Researcher: The target is a surface layer protein A domain-containing protein from Levilactobacillus.

Target sequence: MKFTNMMGAVLASVSFGAVLAVANPTVDAQASTKMSLASAPKKFQGTWYYYQNGHYNRYTIAANKTSYRNFNGKKWVTGYSPIKAANLNKNLTGIKTGKYNTMLFMNKGWLIDEEWVNHTKSSALGETGTEGYKVVNRHYKGKTIKSLYVYAMWNVGSGEVHLQHYYKTKGQAKAFNPTGATEDFTD

Starting minibinder: IEEEMRRIAIIYAILSNILRAIKESGDNSKTAEEIKEILRRLLGILINQYRSLRQMRRYLRAQ

This is the structural model for those sequences.
Amino acid sequence: MKFTNMMGAVLASVSFGAVLAVANPTVDAQASTKMSLASAPKKFQGTWYYYQNGHYNRYTIAANKTSYRNFNGKKWVTGYSPIKAANLNKNLTGIKTGKYNTMLFMNKGWLIDEEWVNHTKSSALGETGTEGYKVVNRHYKGKTIKSLYVYAMWNVGSGEVHLQHYYKTKGQAKAFNPTGATEDFTD
Amino acid sequence: IEEEMRRIAIIYAILSNILRAIKESGDNSKTAEEIKEILRRLLGILINQYRSLRQMRRYLRAQ
């Protein structure tokens, strides 16, 4: 049961090349709206930090875009992805959207960030164009705080899901990862 | 860009497998801890490079 609950989040993230249910049930669940989200849900919005290799990587989710500032081992790199609603009942493969290259939708508590080209057959979390986010409560010094679990990459050989845990403050980010070494989390 | 992203994913998988093997070995020596820390730092750099390339590809595909 508890493994199954974690696997619910992991199923949103693991090797969906063979798992069509997440994309199809998500489209069916969103078929009452027929559109991906026009904006990021409020509980995900904000600036989130990840302490890594002596640096504070930053991921910002705003209503109309996501953006990042990460140290890539040599220099700081930044980027952003505008958010616009897309019709989830259409085949979007090959359709060019100009500056709108990201669509968002909810699947079993995960906010899925999907590239247009991956919407149909390859809408698996962790494939080349997909990321996932989940807000999770953590315990810290007698308080409940929020962490953003980020699915950004997976082990292509084993299928193991690897997560990064972001936090709302730099102090929290360092407290949960004091060495600054990247942790691969399955939970 | 696609080929580079694939190579990064393969290297990530290899290093991640090595890290897991050390963790499952139960080796708590100082050398094992140092190797695990190096691997975790390398894995983090690979993730950041992969995400940067993914963003570039998304931008180019949108043009």

Modeller: The structures and the effect of every change are computed predictions, not measurements.

Researcher: Binder Ser52 grazes target Tyr68 and Val77, while binder Arg54 salt-bridges target Glu131. Which way does affinity move with tyrosine in place of Ser52 and threonine in place of Arg54?

Modeller: Sharply downward, by prediction. No reliable bound arrangement emerges, so contacts cannot explain the loss, and neither change can be blamed alone.

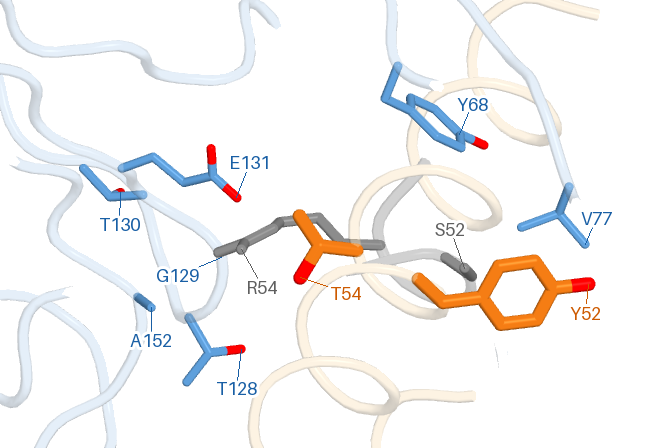
Tyrosine replacing Ser52 and threonine replacing Arg54 near target Tyr68, Val77 and Glu131, with old side chains gray, new ones orange and target residues blue. Throughout, dashed lines are the polar contacts of just the one model drawn; the text follows the consensus of the predictions, so the two can differ.

Researcher: Binder Arg40 rests against target Ala181 and Thr182, and binder Gln49 brushes target Asn72. Is the effect of alanine in place of Arg40 and asparagine in place of Gln49 positive, negative or null?

Modeller: Null, as modelled. Ala40 hydrogen-bonds through its backbone to target Thr182, and Asn49 bonds to target Asn72's backbone, perhaps offsetting the lost arginine.

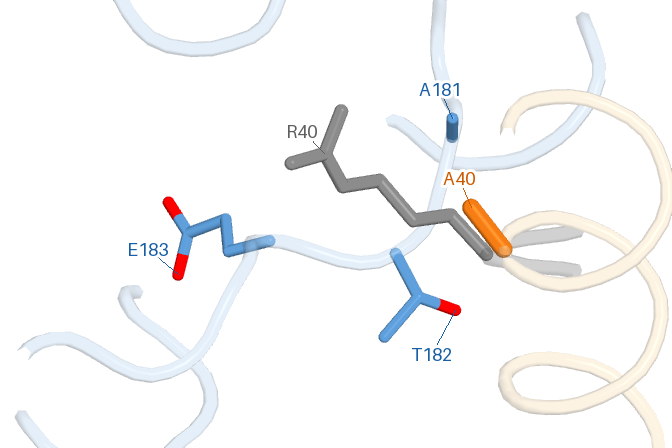
Alanine replacing Arg40, near target Ala181 and Thr182.

Researcher: Binder Glu37 skims target Thr179 and Ala181, and Ser52 has only its glancing contacts. Does tyrosine in place of Glu37, with threonine in place of Ser52, impair binding?

Modeller: No, predicted binding improves greatly, and this becomes the parent for subsequent trials. Tyr37 lies against target Thr179. Thr52 hydrogen-bonds to target Asn70 and meets Val77. Both plausibly fill loose spots, but their contributions are not separated.

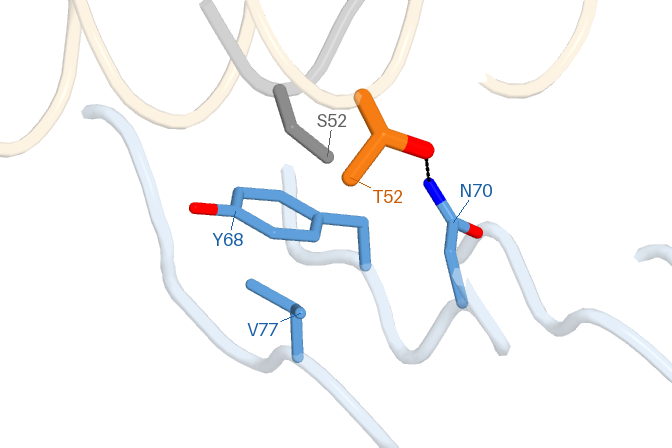
Threonine replacing Ser52, near target Tyr68, Asn70 and Val77.

Researcher: Binder Ala13's backbone bonds to target Asn155, and binder Met56 contacts target Val77. Where does affinity go with phenylalanine in place of Ala13 and tryptophan in place of Met56?

Modeller: Downward, in the prediction. The rings keep those neighbours, but binder Arg51 and Arg54 lose contacts, suggesting that the bulk disturbs the fit.

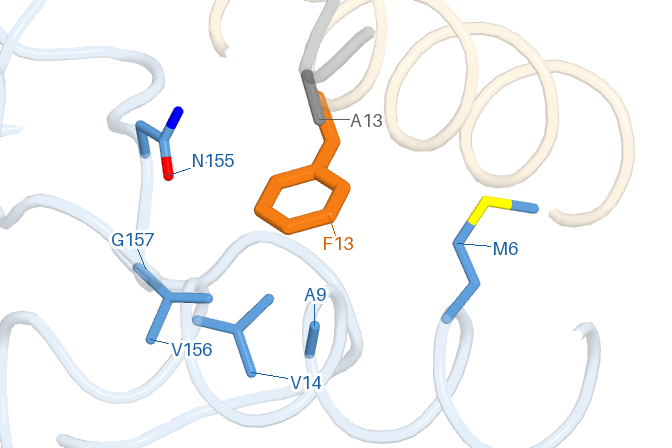
Phenylalanine replacing Ala13, near target Asn155 and Val156.

Researcher: Binder Ile45 lightly touches target Gln52 and Asn53. Is glutamine in place of Ile45 positive, negative or neutral for affinity?

Modeller: Strongly negative, as computed. Gln45 also makes only faint contact, while binder Arg51, Arg54 and Tyr59 lose interactions. Isoleucine may help seat the helix, though its own contacts hardly explain such a drop.

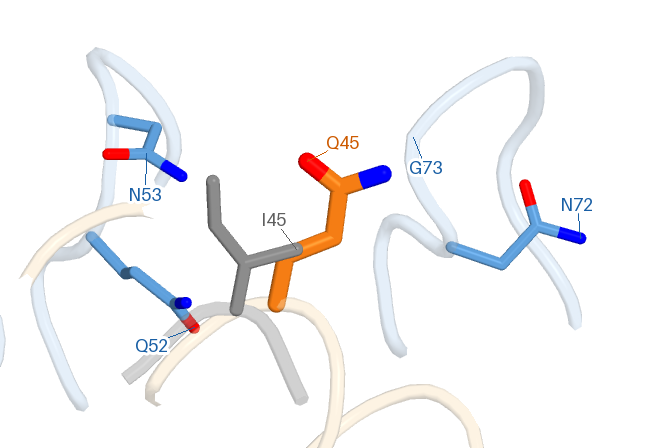
Glutamine replacing Ile45, near target Gln52, Asn53 and Asn72.

Researcher: In this parent, Arg40 only grazes the target around Thr182, as Ile45 does around target Gln52. Does serine in place of Arg40, with phenylalanine in place of Ile45, impair binding?

Modeller: Yes, predicted binding suffers badly. Neither new side chain makes much contact, and binder Ile47 loses target Gln164. Greasiness alone may not suffice at position 45, but the serine could also be responsible.

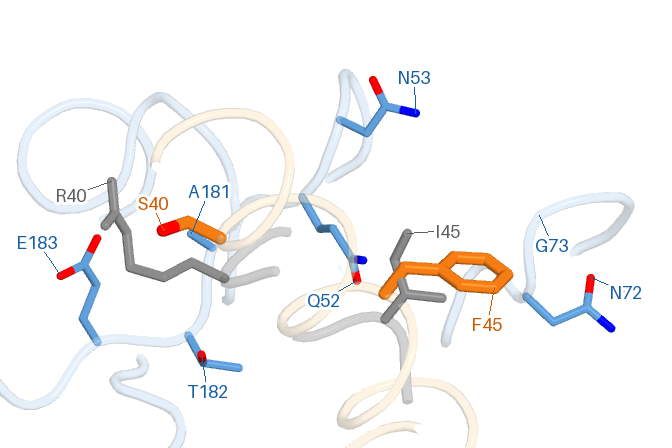
Serine replacing Arg40 and phenylalanine replacing Ile45, near target Thr182 and Gln52.

Researcher: Binder Arg54 pairs with target Glu131, and binder Tyr59 leans on target Gly79 and Tyr80. Which direction does affinity take with proline in place of Arg54 and aspartate in place of Tyr59?

Modeller: Steeply downward, with no dependable complex predicted. Proline probably disrupts the helix, although trading a ring for a charge may contribute.

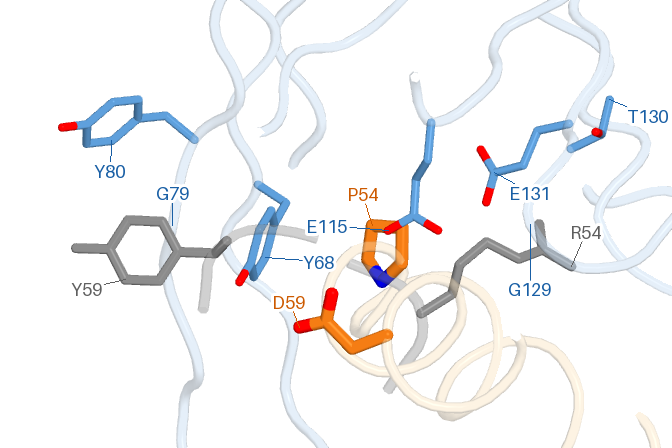
Proline replacing Arg54 and aspartate replacing Tyr59, overlaid on the parent's pose near target Glu131 and Tyr80.

Researcher: Binder Tyr37 contacts target Thr179, while binder Gln55 sits against target Tyr68 and hydrogen-bonds to Asn70. What is the effect of leucine in place of Tyr37 and phenylalanine in place of Gln55?

Modeller: Negative for predicted affinity. Both keep their packing partners, but phenylalanine cannot make glutamine's hydrogen bond, which is one possible cause.

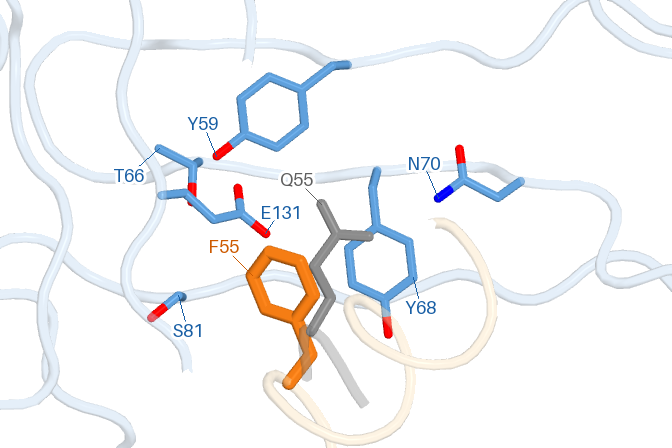
Phenylalanine replacing Gln55, near target Tyr68 and Asn70.

Researcher: Given those same glutamine contacts, does lysine in place of Gln55 alone impair binding?

Modeller: Yes, modelled binding weakens. Lys55 gains salt bridges to target Asp113 and Glu131 but drops the Asn70 bond, and binder Arg51 and Thr52 lose packing. The new charge pairs apparently fail to repay that disturbance.

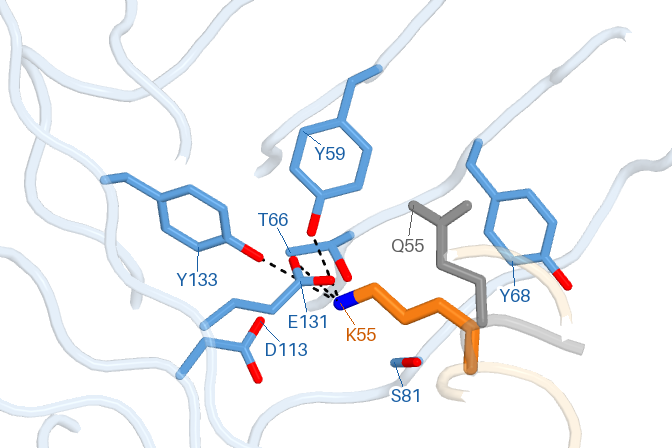
Lysine replacing Gln55, near target Tyr68, Asp113 and Glu131.

Researcher: Besides its salt bridge, binder Arg54 bonds to the backbone of target Thr130 and Ala152. Which way does affinity move with phenylalanine in place of Arg54?

Modeller: Nowhere much, by prediction. The ring lies across target Glu115, Gly129, Thr130 and Glu131, so broad packing seems able to substitute for the polar bonds.

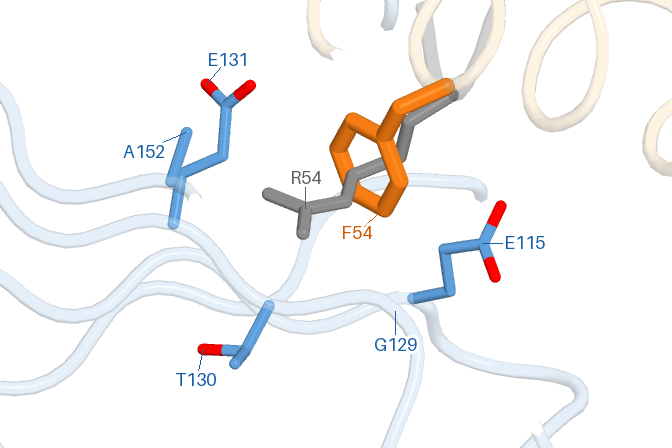
Phenylalanine replacing Arg54, near target Glu115, Gly129 and Glu131.

Researcher: Binder Arg41 hydrogen-bonds to target Asn53 and touches Ala181. Is the effect of isoleucine in place of Arg41 positive, negative or null?

Modeller: Positive for computed affinity, making this the new parent. Ile41 nestles against target Thr179 and Ala181, and binder Ile45 settles onto target Gln52. A compact nonpolar side chain probably suits the methyl groups of threonine and alanine.

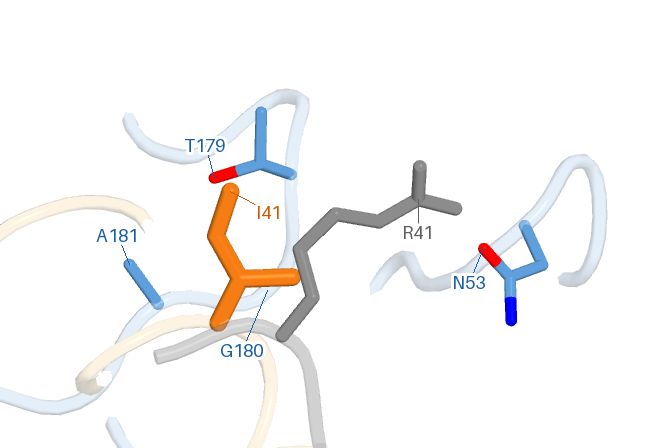
Isoleucine replacing Arg41, near target Asn53, Thr179 and Ala181.

Researcher: Binder Ile8 contacts target Met153, and binder Ala62 skims the target loop around Gly98. Does tyrosine in place of Ile8, with glutamate in place of Ala62, impair binding?

Modeller: No, binding is expected to stay about the same. Tyr8 only brushes target Met153, and Glu62 target Tyr100, suggesting that both positions are peripheral.

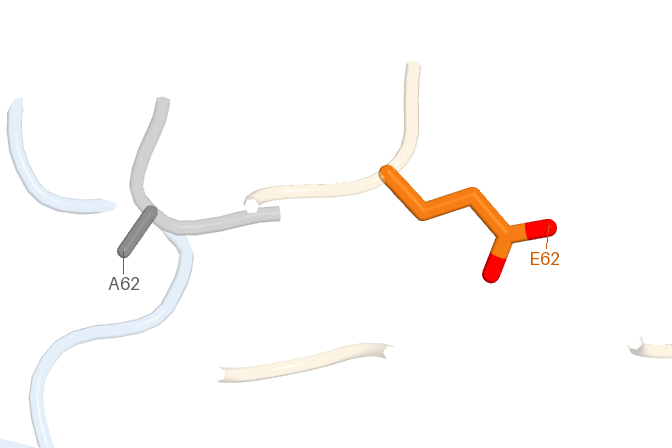
Glutamate replacing Ala62, with the parent overlaid on the new pose.

Researcher: Binder Tyr37 now hydrogen-bonds to target Thr179 and also rests on Ala181. Where does affinity go with glutamine in place of Tyr37?

Modeller: It stays put in the prediction. Gln37 scarcely reaches either residue, while binder Arg40 gains a salt bridge to target Asp184. The ring looks dispensable here.

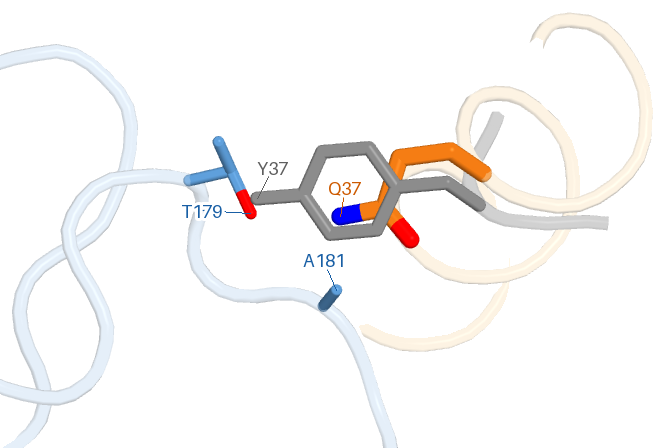
Glutamine replacing Tyr37, near target Thr179 and Ala181.

Researcher: The parent's Arg40 lies against target Ala181 and bonds to Thr182's backbone. Is glutamine in place of Arg40 positive, negative or neutral?

Modeller: Negative for modelled affinity. Gln40 keeps similar contacts, but binder Lys23 loses its salt bridge to target Glu160, and binder Gly44 its bond to target Gln52. The cost may be indirect.

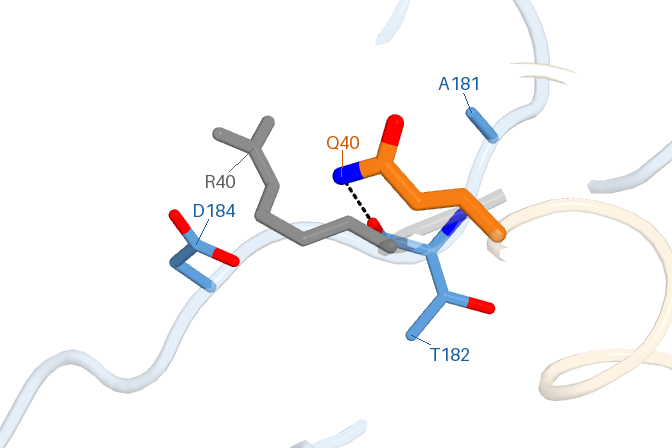
Glutamine replacing Arg40, near target Ala181, Thr182 and Asp184.

Researcher: Binder Asn48 touches target Tyr50 and bonds to Phe71's backbone. Does leucine in place of Asn48 impair binding?

Modeller: No, predicted binding is left intact. Leu48 fits against target Tyr50, Asn57 and Asn70, seemingly trading a hydrogen bond for comparable packing.

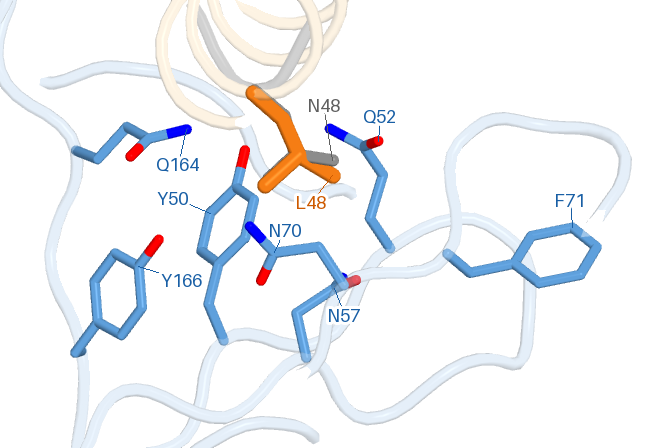
Leucine replacing Asn48, near target Tyr50, Asn57 and Asn70.

Researcher: Binder Arg57 hardly reaches target Glu115 and Gly129. Which way does affinity move with proline in place of Arg57?

Modeller: Far downward, as computed. The binder shifts, Pro57 meets target Tyr100, and binder Tyr12 and Ser16 lose contacts. Proline lacks the backbone hydrogen that helices rely on, so distortion is a likely cause.

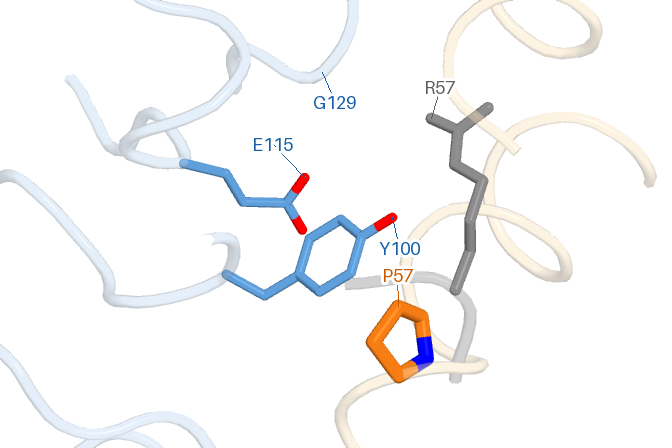
Proline replacing Arg57, near target Tyr100, Glu115 and Gly129.

Researcher: Which design ranks best overall?

Modeller: The one carrying Tyr37, Ile41 and Thr52, predicted to bind far better than the start.

Its sequence: IEEEMRRIAIIYAILSNILRAIKESGDNSKTAEEIKYILRILLGILINQYRTLRQMRRYLRAQ

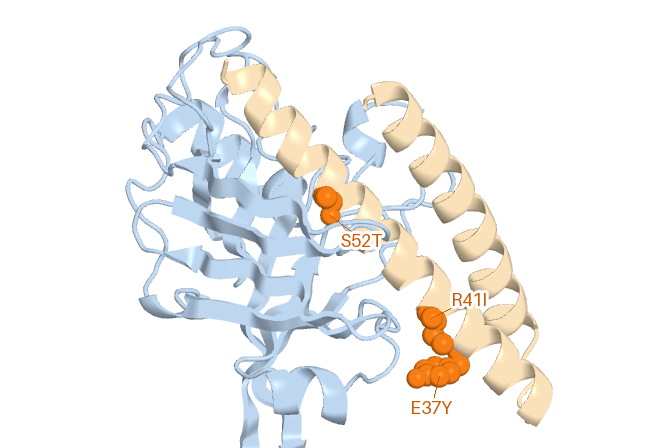
The final complex, with the target pale blue, the binder pale orange and side chains differing from the start as orange spheres.

Researcher: What does this target want from a binder?

Modeller: In the modelled interface, the first helix sets Tyr12, Ser16 and Asn17 against the target stretch from Met153 to His162. Basic side chains meet the target's acids: Arg20 and Lys23 at Glu160, Arg51 and Arg54 at Glu131, Arg58 and Arg61 at Glu115. Of these binder residues, only Arg54 is varied.

Along the second helix, the predictions favor nonpolar isoleucine at 41 and 45, small, hydrogen-bonding threonine at 52 alongside tyrosine or glutamine at 37, neutral glutamine at 55, and arginine over glutamine at 40. They tolerate packing in place of polar bonds at 48 and 54. They disfavor proline in this helix, glutamine at 45, lysine at 55 despite its salt bridges, and bulky rings at 13 and 56 together.